The target was a bacterial cellulose binding domain-containing protein.

Target sequence: HMKIELKYKNGRTNVNTDTIYPMFTIVNKGNQKVKLSNIKIRYYYTKEGNASETFWCDYFTKGSSNVIGSFAKLNNDKNNANSYLEISFSDAAGEIGAGESVELSVGFAKNDWSQYNQKNDYSYSSSTTYFSWNKVTLYVSGKLVFGKEP

Starting binder sequence: MTRVTIEAILPARRDGESYRLRYRFIVDGEPLAVRDETVPAENPPPFLLELYERDGGDSTSARIEVPAEVVR

Predicted structure:
């Protein structure tokens, strides 16, 4: 029986910022291991302008080289999002065991250094301590298992 | 001599008499946390100058190898 909780904290709370730093804890509360390559996480935000974006991972419990980010647009923006970052994991990341937690710290920015306004982001919270945040979403093998899409 | 990779994350940004740089070290295949630094435009550390010249185009993945002693 699969139970996964996604906790979030904000690595940079400034409303106007050239960089967004979402930080996560993935908690496997179930009794079965879960392959990280089957997990995707989405962070929802509002992108202004046309510049391309760069993703990076500052820290991941199972190795920062195993973390992959991609950017996508939402077709019909509602609830303060027109874009999302999707975080995924390589096969080399391995698994989260039953009762195990892993920590993930990432960042992204527009390649022209232009700013975001974080108050327009569905996934924004000013919390600097981890909490269970249902405005970020987690999927296992394409199935939504935590959070609420915008 | 042991060498490591430095990877530019964004193009460098000139801010008057300084550069705003975003880069990381890759050590034994593992990227370390991204550094976000401002350095003087005059006489910057040589390895950052080399990286900046490669990053002066539109690439966000420029890389150089440097002696390991520059990793701190």
């Amino acid at each position: 029986h699969m139970k996964i909780e996604l906790k979030y904290k904000n690595g940079r709370t400034n409303v106007n910022t050239d960089t967004i730093y979402p930080m996560f804890t993935i908690v496997n509360k179930g009794n079965q291991k879960v392959k990280l390559s089957n997990i995707k996480i989405r962070y929802y935000y509002t992108k202004e302008g046309n510049a391309s974006e760069t993703f990076w991972c500052d820290y991941f419990t199972k190795g920062s080289s195993n973390v992959i980010g991609s950017f996508a647009k939402l077709n019909n923006d509602k609830n303060n999002a027109n874009s999302y970052l999707e975080i995924s994991f390589s096969d080399a990341a391995g698994e989260i065991g039953a009762g195990e937690s892993v920590e993930l710290s990432v960042g992204f920015a527009k390649n022209d250094w232009s700013q975001y306004n974080q108050k327009n982001d569905y996934s924004y919270s000013s919390s600097t301590t981890y909490f269970s945040w249902n405005k970020v979403t987690l999927y296992v093998s394409g199935k939504l298992v935590f959070g609420k899409e915008p | 001599m042991t060498r490591v990779t430095i990877e530019a994350i964004l193009p460098a940004r000139r801010d008057g008499e300084s550069y705003r740089l975003r880069y990381r070290f890759i050590v034994d295949g593992e990227p370390l946390a991204v550094r976000d630094e401002t350095v003087p435009a005059e006489n910057p550390p040589p390895f950052l100058l080399e990286l900046y010249e490669r990053d002066g185009g539109d690439s966000t993945s420029a890389r150089i190898e440097v002696p390991a002693e520059v990793v701190r």

All structures and binding outcomes described here were predicted by computation, and none was measured in an assay.

The R22Y candidate's predicted affinity sank far below that of the starting design, which remained the running best. On a binder strand, Arg22 had formed a salt bridge with target Asp18 and a hydrogen bond with Thr19, despite lying near the like-charged Arg12. Tyrosine still lay against target Thr19, Trp56 and Trp113, but traded those polar links for a hydrogen bond to Tyr21. This site may suit a long, flexible, positive side chain better than a rigid ring.

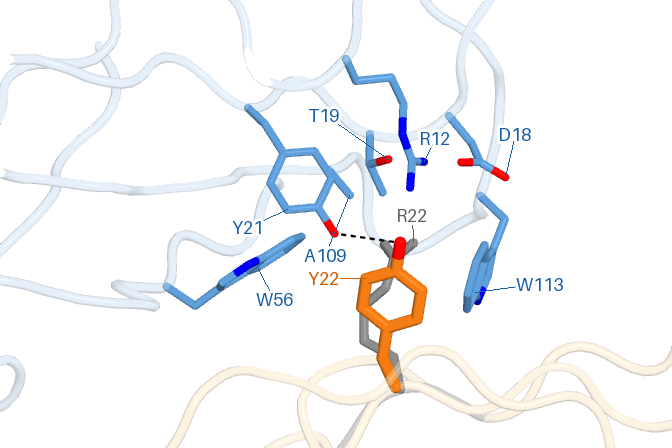
R22Y is shown with the old side chain in gray, the new one in orange, and target residues including Asp18, Thr19, Tyr21 and Trp56 in blue. The close-ups each come from a single predicted structure, whose polar contacts are dashed; some don't hold up in repeat predictions, and the text doesn't count them.

The T60L substitution seemed to do nothing for predicted binding and was not kept. Threonine and leucine both rested against target Asn111 from this binder loop, so a larger nonpolar side chain apparently found little more to grip.

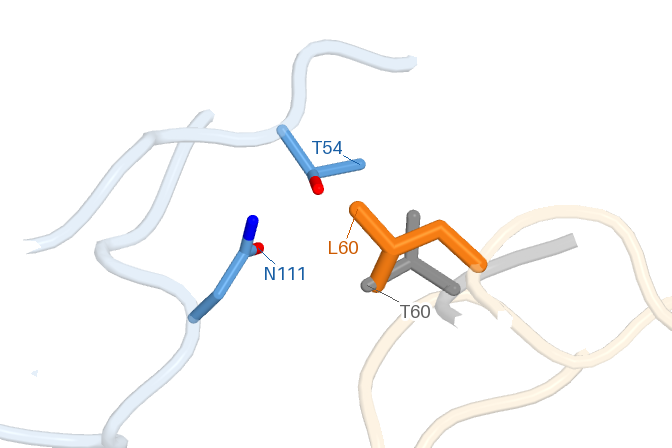
T60L is shown with target Thr54 and Asn111.

Once R20K, G29D, E30D and T60I were introduced together, the design became a far weaker binder in the prediction, with no reliable placement on the target. Binder Arg20 had paired with target Asp18 and leaned on Trp113, while binder Glu30 had hydrogen-bonded to target Ser64 and Ser65. Lysine and aspartate preserve those charges but alter their reach. That may have mattered, though the loop changes at 29 and 60 could also have contributed.

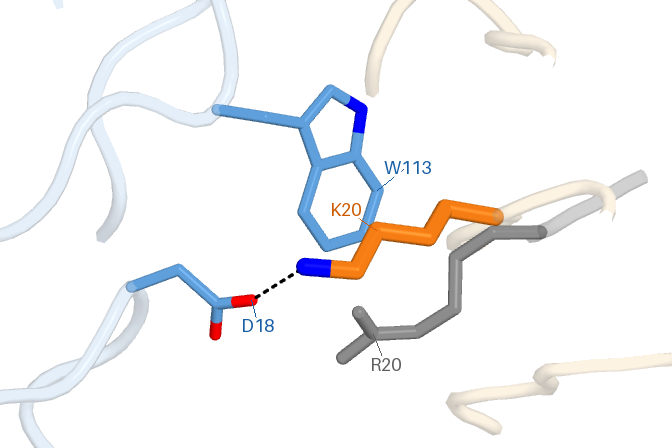
R20K is shown with target Asp18 and Trp113.

I9T and V34L, within the binder's contact loops, strongly disfavored predicted binding. Both original residues had nestled against target Trp56, and the backbone of Val34 had hydrogen-bonded to target Asp58. The candidate gave no trustworthy complex, and this pairing alone could not separate added polarity at 9 from added bulk at 34.

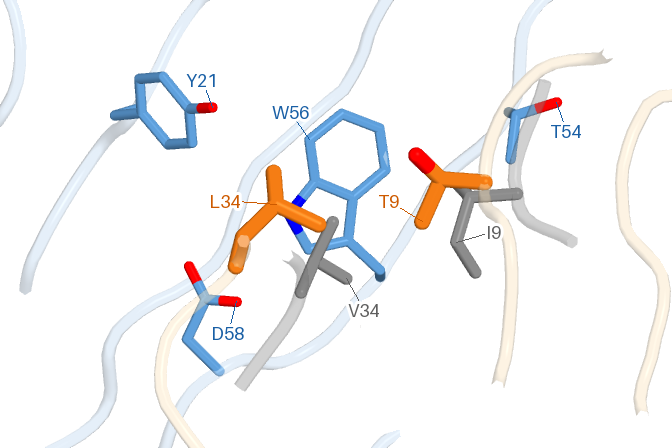
V34L and I9T are shown with target Tyr21, Thr54, Trp56 and Asp58.

Given P31L and A33P, predicted binding rose, and both were carried into a new running best. Binder Leu31 retained the backbone hydrogen bond to target Ser64 and lay against that residue as well as Ser65. Binder Pro33 met target Asp58, as alanine had. Broader contact from leucine or a loop stiffened by proline could each explain the gain.

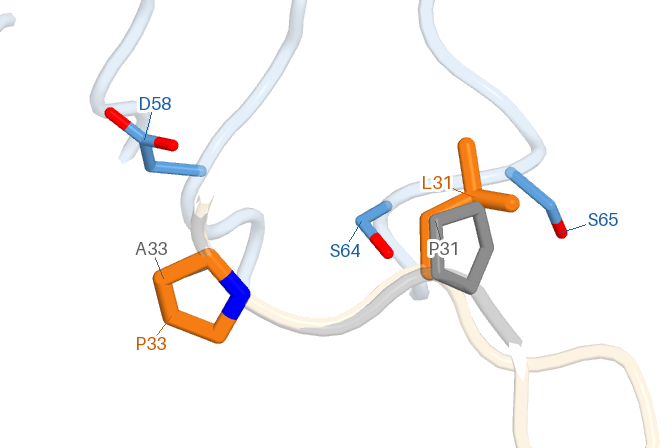
P31L and A33P are shown with target Asp58, Ser64 and Ser65.

The V34T candidate's affinity probably stayed level with the running best, and it was set aside. Threonine, shaped much like valine, preserved the contact with target Trp56 and the backbone bond to Asp58, and its hydroxyl added a hydrogen bond to Asp58. Losses elsewhere may have offset this, since binder Arg22 gave up its polar links to target Asp18 and Thr19.

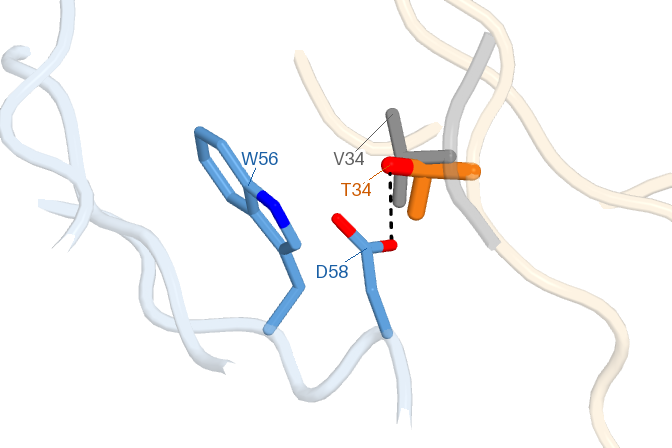
V34T is shown with target Trp56 and Asp58.

The D55S substitution seemed to hurt predicted binding. Neither side chain at this position in the binder's helix made lasting contact with the target. Small shifts appeared elsewhere, including binder Arg22 drawing away from target Thr19, but the contacts offered no clear explanation.

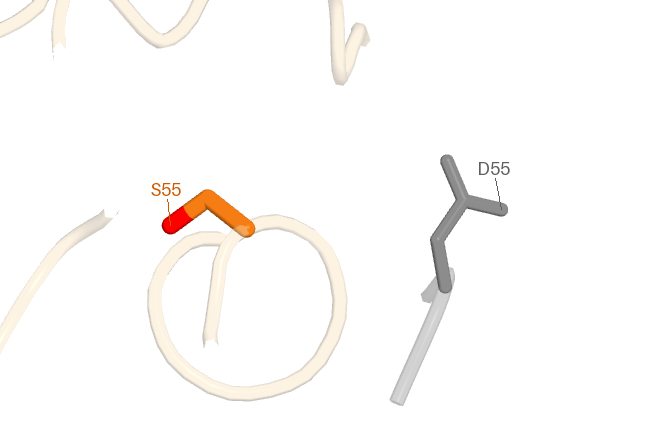
D55S is shown with the old binder laid onto the new pose and no target residue near enough to draw.

Once L10E was introduced, the design was predicted to be a much weaker binder, and no dependable complex emerged. Binder Leu10 had reached from its loop to target Thr54, Ala109, Asn111 and Trp113. Replacing a sizeable hydrophobic side chain with a charge, which is costly to shield from water, plausibly removed an anchor.

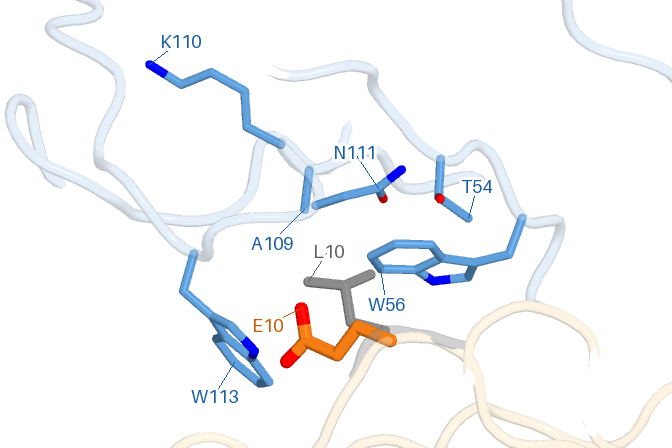
L10E, laid onto the earlier design's pose, is shown with target residues including Thr54, Ala109, Asn111 and Trp113.

P11I and R22L in the binding region heavily disfavored modelled binding, leaving the binder's placement uncertain. The backbone at binder Pro11 had hydrogen-bonded to target Trp113, and isoleucine may have loosened that loop. Leucine, like tyrosine earlier, removed the charge at binder position 22. Either substitution could have been responsible.

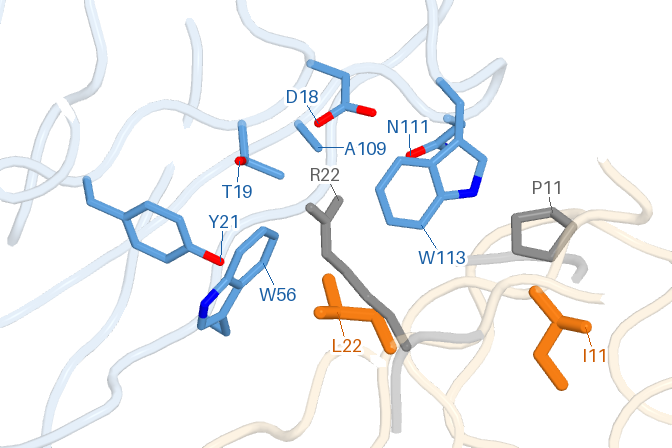
R22L and P11I are shown with target residues including Asp18, Thr19, Trp56 and Trp113.

With R24M, predicted binding dropped. From its strand, binder Arg24 had only grazed target Trp56 and Cys57. Methionine lost even that, and nearby binder Arg22 slipped off target Thr19. Arginine may have helped at the rim of the interface, although such faint contacts made the reason uncertain.

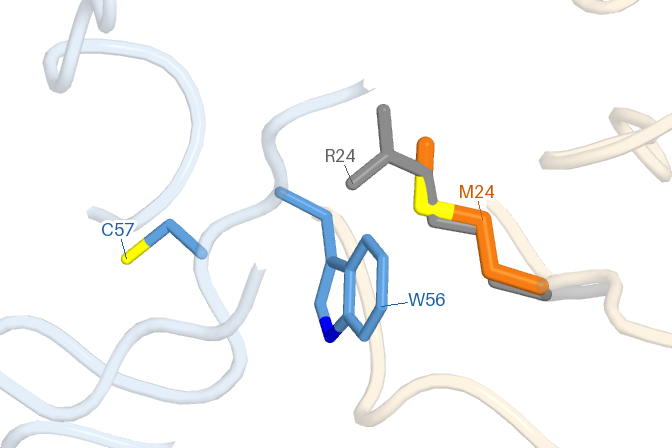
R24M is shown with target Trp56 and Cys57.

The I9T candidate's computed affinity fell far below the running best, with no credible bound arrangement. Threonine is smaller and more polar than isoleucine, so it probably covered the ring of target Trp56 poorly. This substitution could by itself account for the earlier result with V34L, leaving the effect of leucine at 34 unknown.

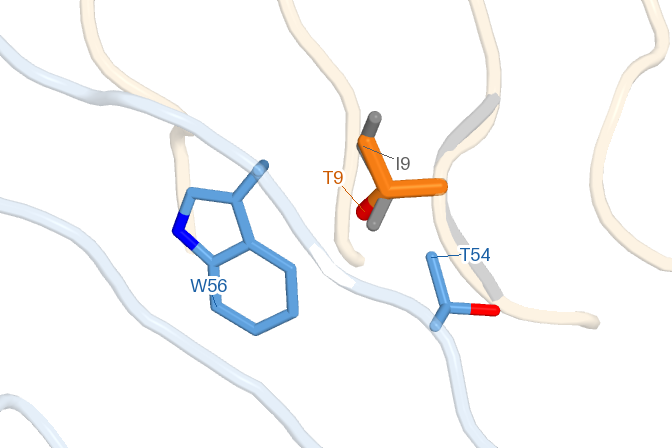
I9T is shown with target Thr54 and Trp56.

The combination of L10A and R22V seemed to hurt predicted binding severely, and the complex could not be modelled with confidence. Alanine has little of leucine's reach toward target Ala109 and Trp113, while valine lacks arginine's length and charge. The result agreed with earlier losses at both binder positions without distinguishing them.

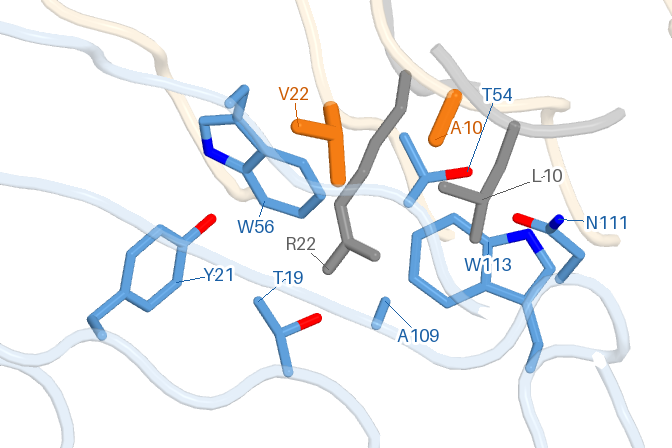
R22V and L10A are shown with target residues including Thr19, Trp56, Ala109 and Trp113.

Once L21F, V34T, D55S and G56A were introduced, the design became a tighter predicted binder, and all four entered the running best. Binder Thr34 hydrogen-bonded to target Trp56 and Asp58, and binder Arg13 gained a hydrogen bond to the backbone of target Asp112. Binder Phe21 merely brushed target Trp113, as leucine had, while binder Ser55 and Ala56 stayed clear of the target.

Binder Arg22 again lost its bonds to target Asp18 and Thr19, so these were apparently dispensable. Since V34T alone had been neutral and D55S alone unfavorable, the gain may have come from the other two substitutions or from the combination.

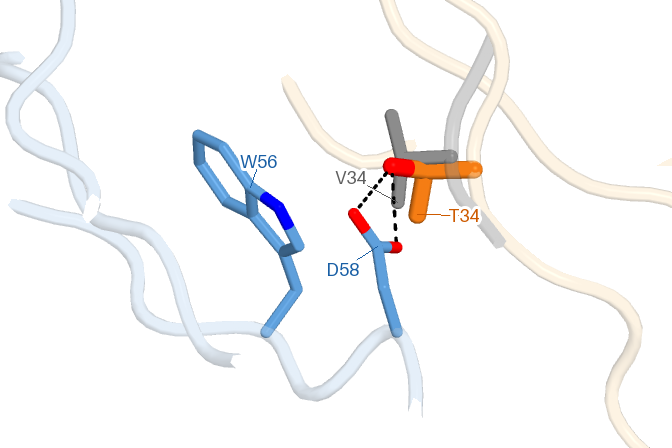
V34T is shown with target Trp56 and Asp58.

Together, I9Q, L10A, T34A and V71A strongly disfavored predicted binding and yielded no convincing complex. The first three removed hydrophobic cover from target Trp56 and Trp113, along with the hydroxyl that had bonded to Asp58. Binder Val71 had not engaged the target. Changes at 9 and 10 were likely contributors, given the earlier candidates, but none was isolated here.

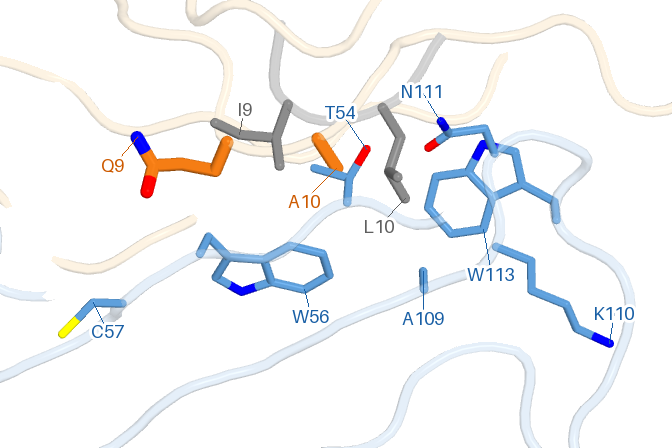
L10A and I9Q are shown with target residues including Thr54, Trp56, Ala109 and Trp113.

Given I64F, predicted binding rose, and this candidate became the running best. Neither isoleucine nor phenylalanine on this binder strand held any contact with the target, so the interface did not explain the gain. The larger ring may have supported the binder's own fold.

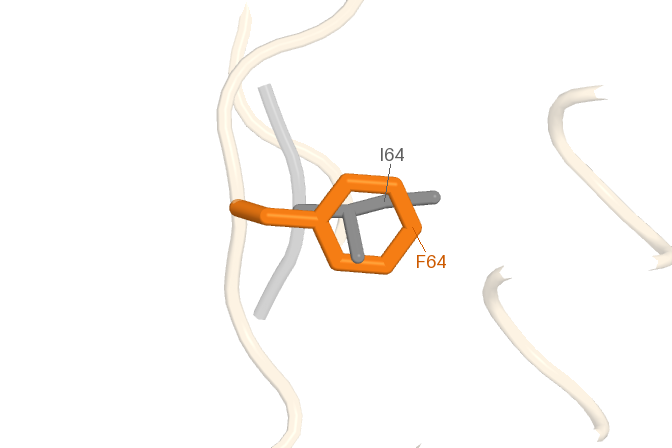
I64F is shown with no target residue near enough to draw.

With P11R and F21I, the candidate's expected affinity sank far below the running best. Binder Arg11 kept the backbone hydrogen bond to target Trp113 but lost proline's contact with Asn111, and binder Ile21 no longer skimmed Trp113. The binder also shifted, separating its Pro33 from target Asp58. Either ring might have helped hold the binding surface in shape.

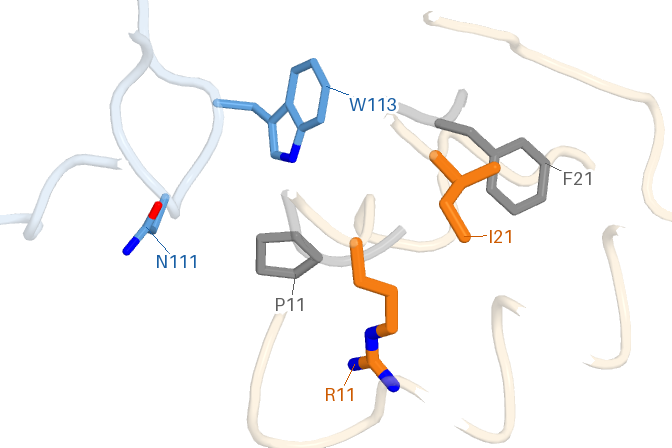
P11R and F21I are shown with target Asn111 and Trp113.

The P33A reversion seemed to do great harm to predicted binding and was not kept. Alanine lost contact with target Asp58, and its neighbors loosened too. Binder Leu31 left target Ser65, while binder Thr34 no longer rested on target Trp56 or made its backbone bond to Asp58. New contacts, including a hydrogen bond from binder Asp36 to target Tyr21, did not compensate. In this background, proline probably held the loop in a shape that fitted the target.

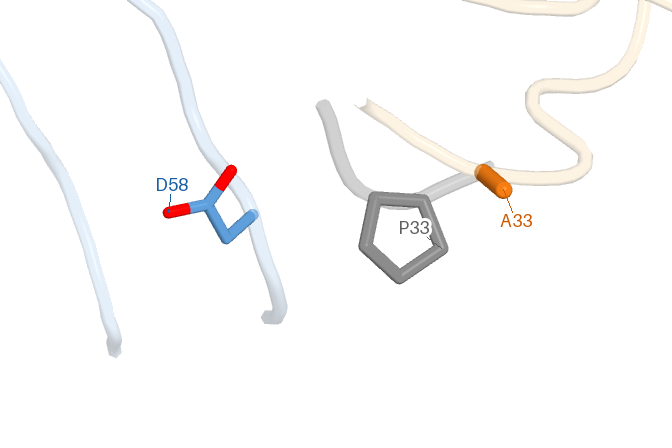
P33A is shown with target Asp58.

The best design overall carried L21F, P31L, A33P, V34T, D55S, G56A and I64F. It was predicted to bind far better than the starting design, with a confidently modelled interface.

Final binder sequence: MTRVTIEAILPARRDGESYRFRYRFIVDGELLPTRDETVPAENPPPFLLELYERSAGDSTSARFEVPAEVVR

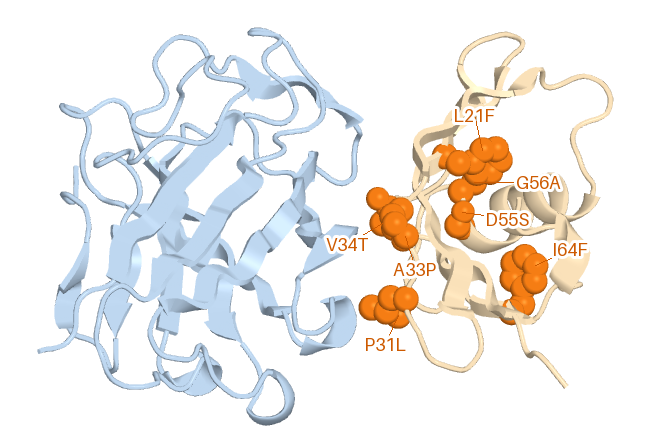
The final complex is shown with the target in pale blue, the binder in pale orange, and side chains that differ from the start as orange spheres.

For this target, the predictions favored hydrophobic cover for its Trp56 and Trp113, supplied by binder Ile9 against Trp56 and Leu10 against Trp113 and Ala109. Every candidate with a smaller or more polar residue at either binder position fared far worse. Binder Pro11, Arg13 and Arg20 also surrounded target Trp113, with Arg13 bonding to the backbone of target Asp112 and Arg20 pairing with Asp18, though none was tested alone. Arginine was preferred at binder position 22, against target Trp56, even without its salt bridge, and it outperformed methionine at 24.

Along target Asp58 and Ser65, the predictions favored a loop with proline at binder position 33, accompanied by Leu31, whose separate contribution was untested. Position 34 accepted valine or threonine, both compact and branched, with threonine adding hydrogen bonds. Away from the interface, phenylalanine was favored at binder position 64. The changes the predictions argued against most clearly were polarity or charge at 9 and 10, uncharged replacements for Arg22, and loss of the proline at 33.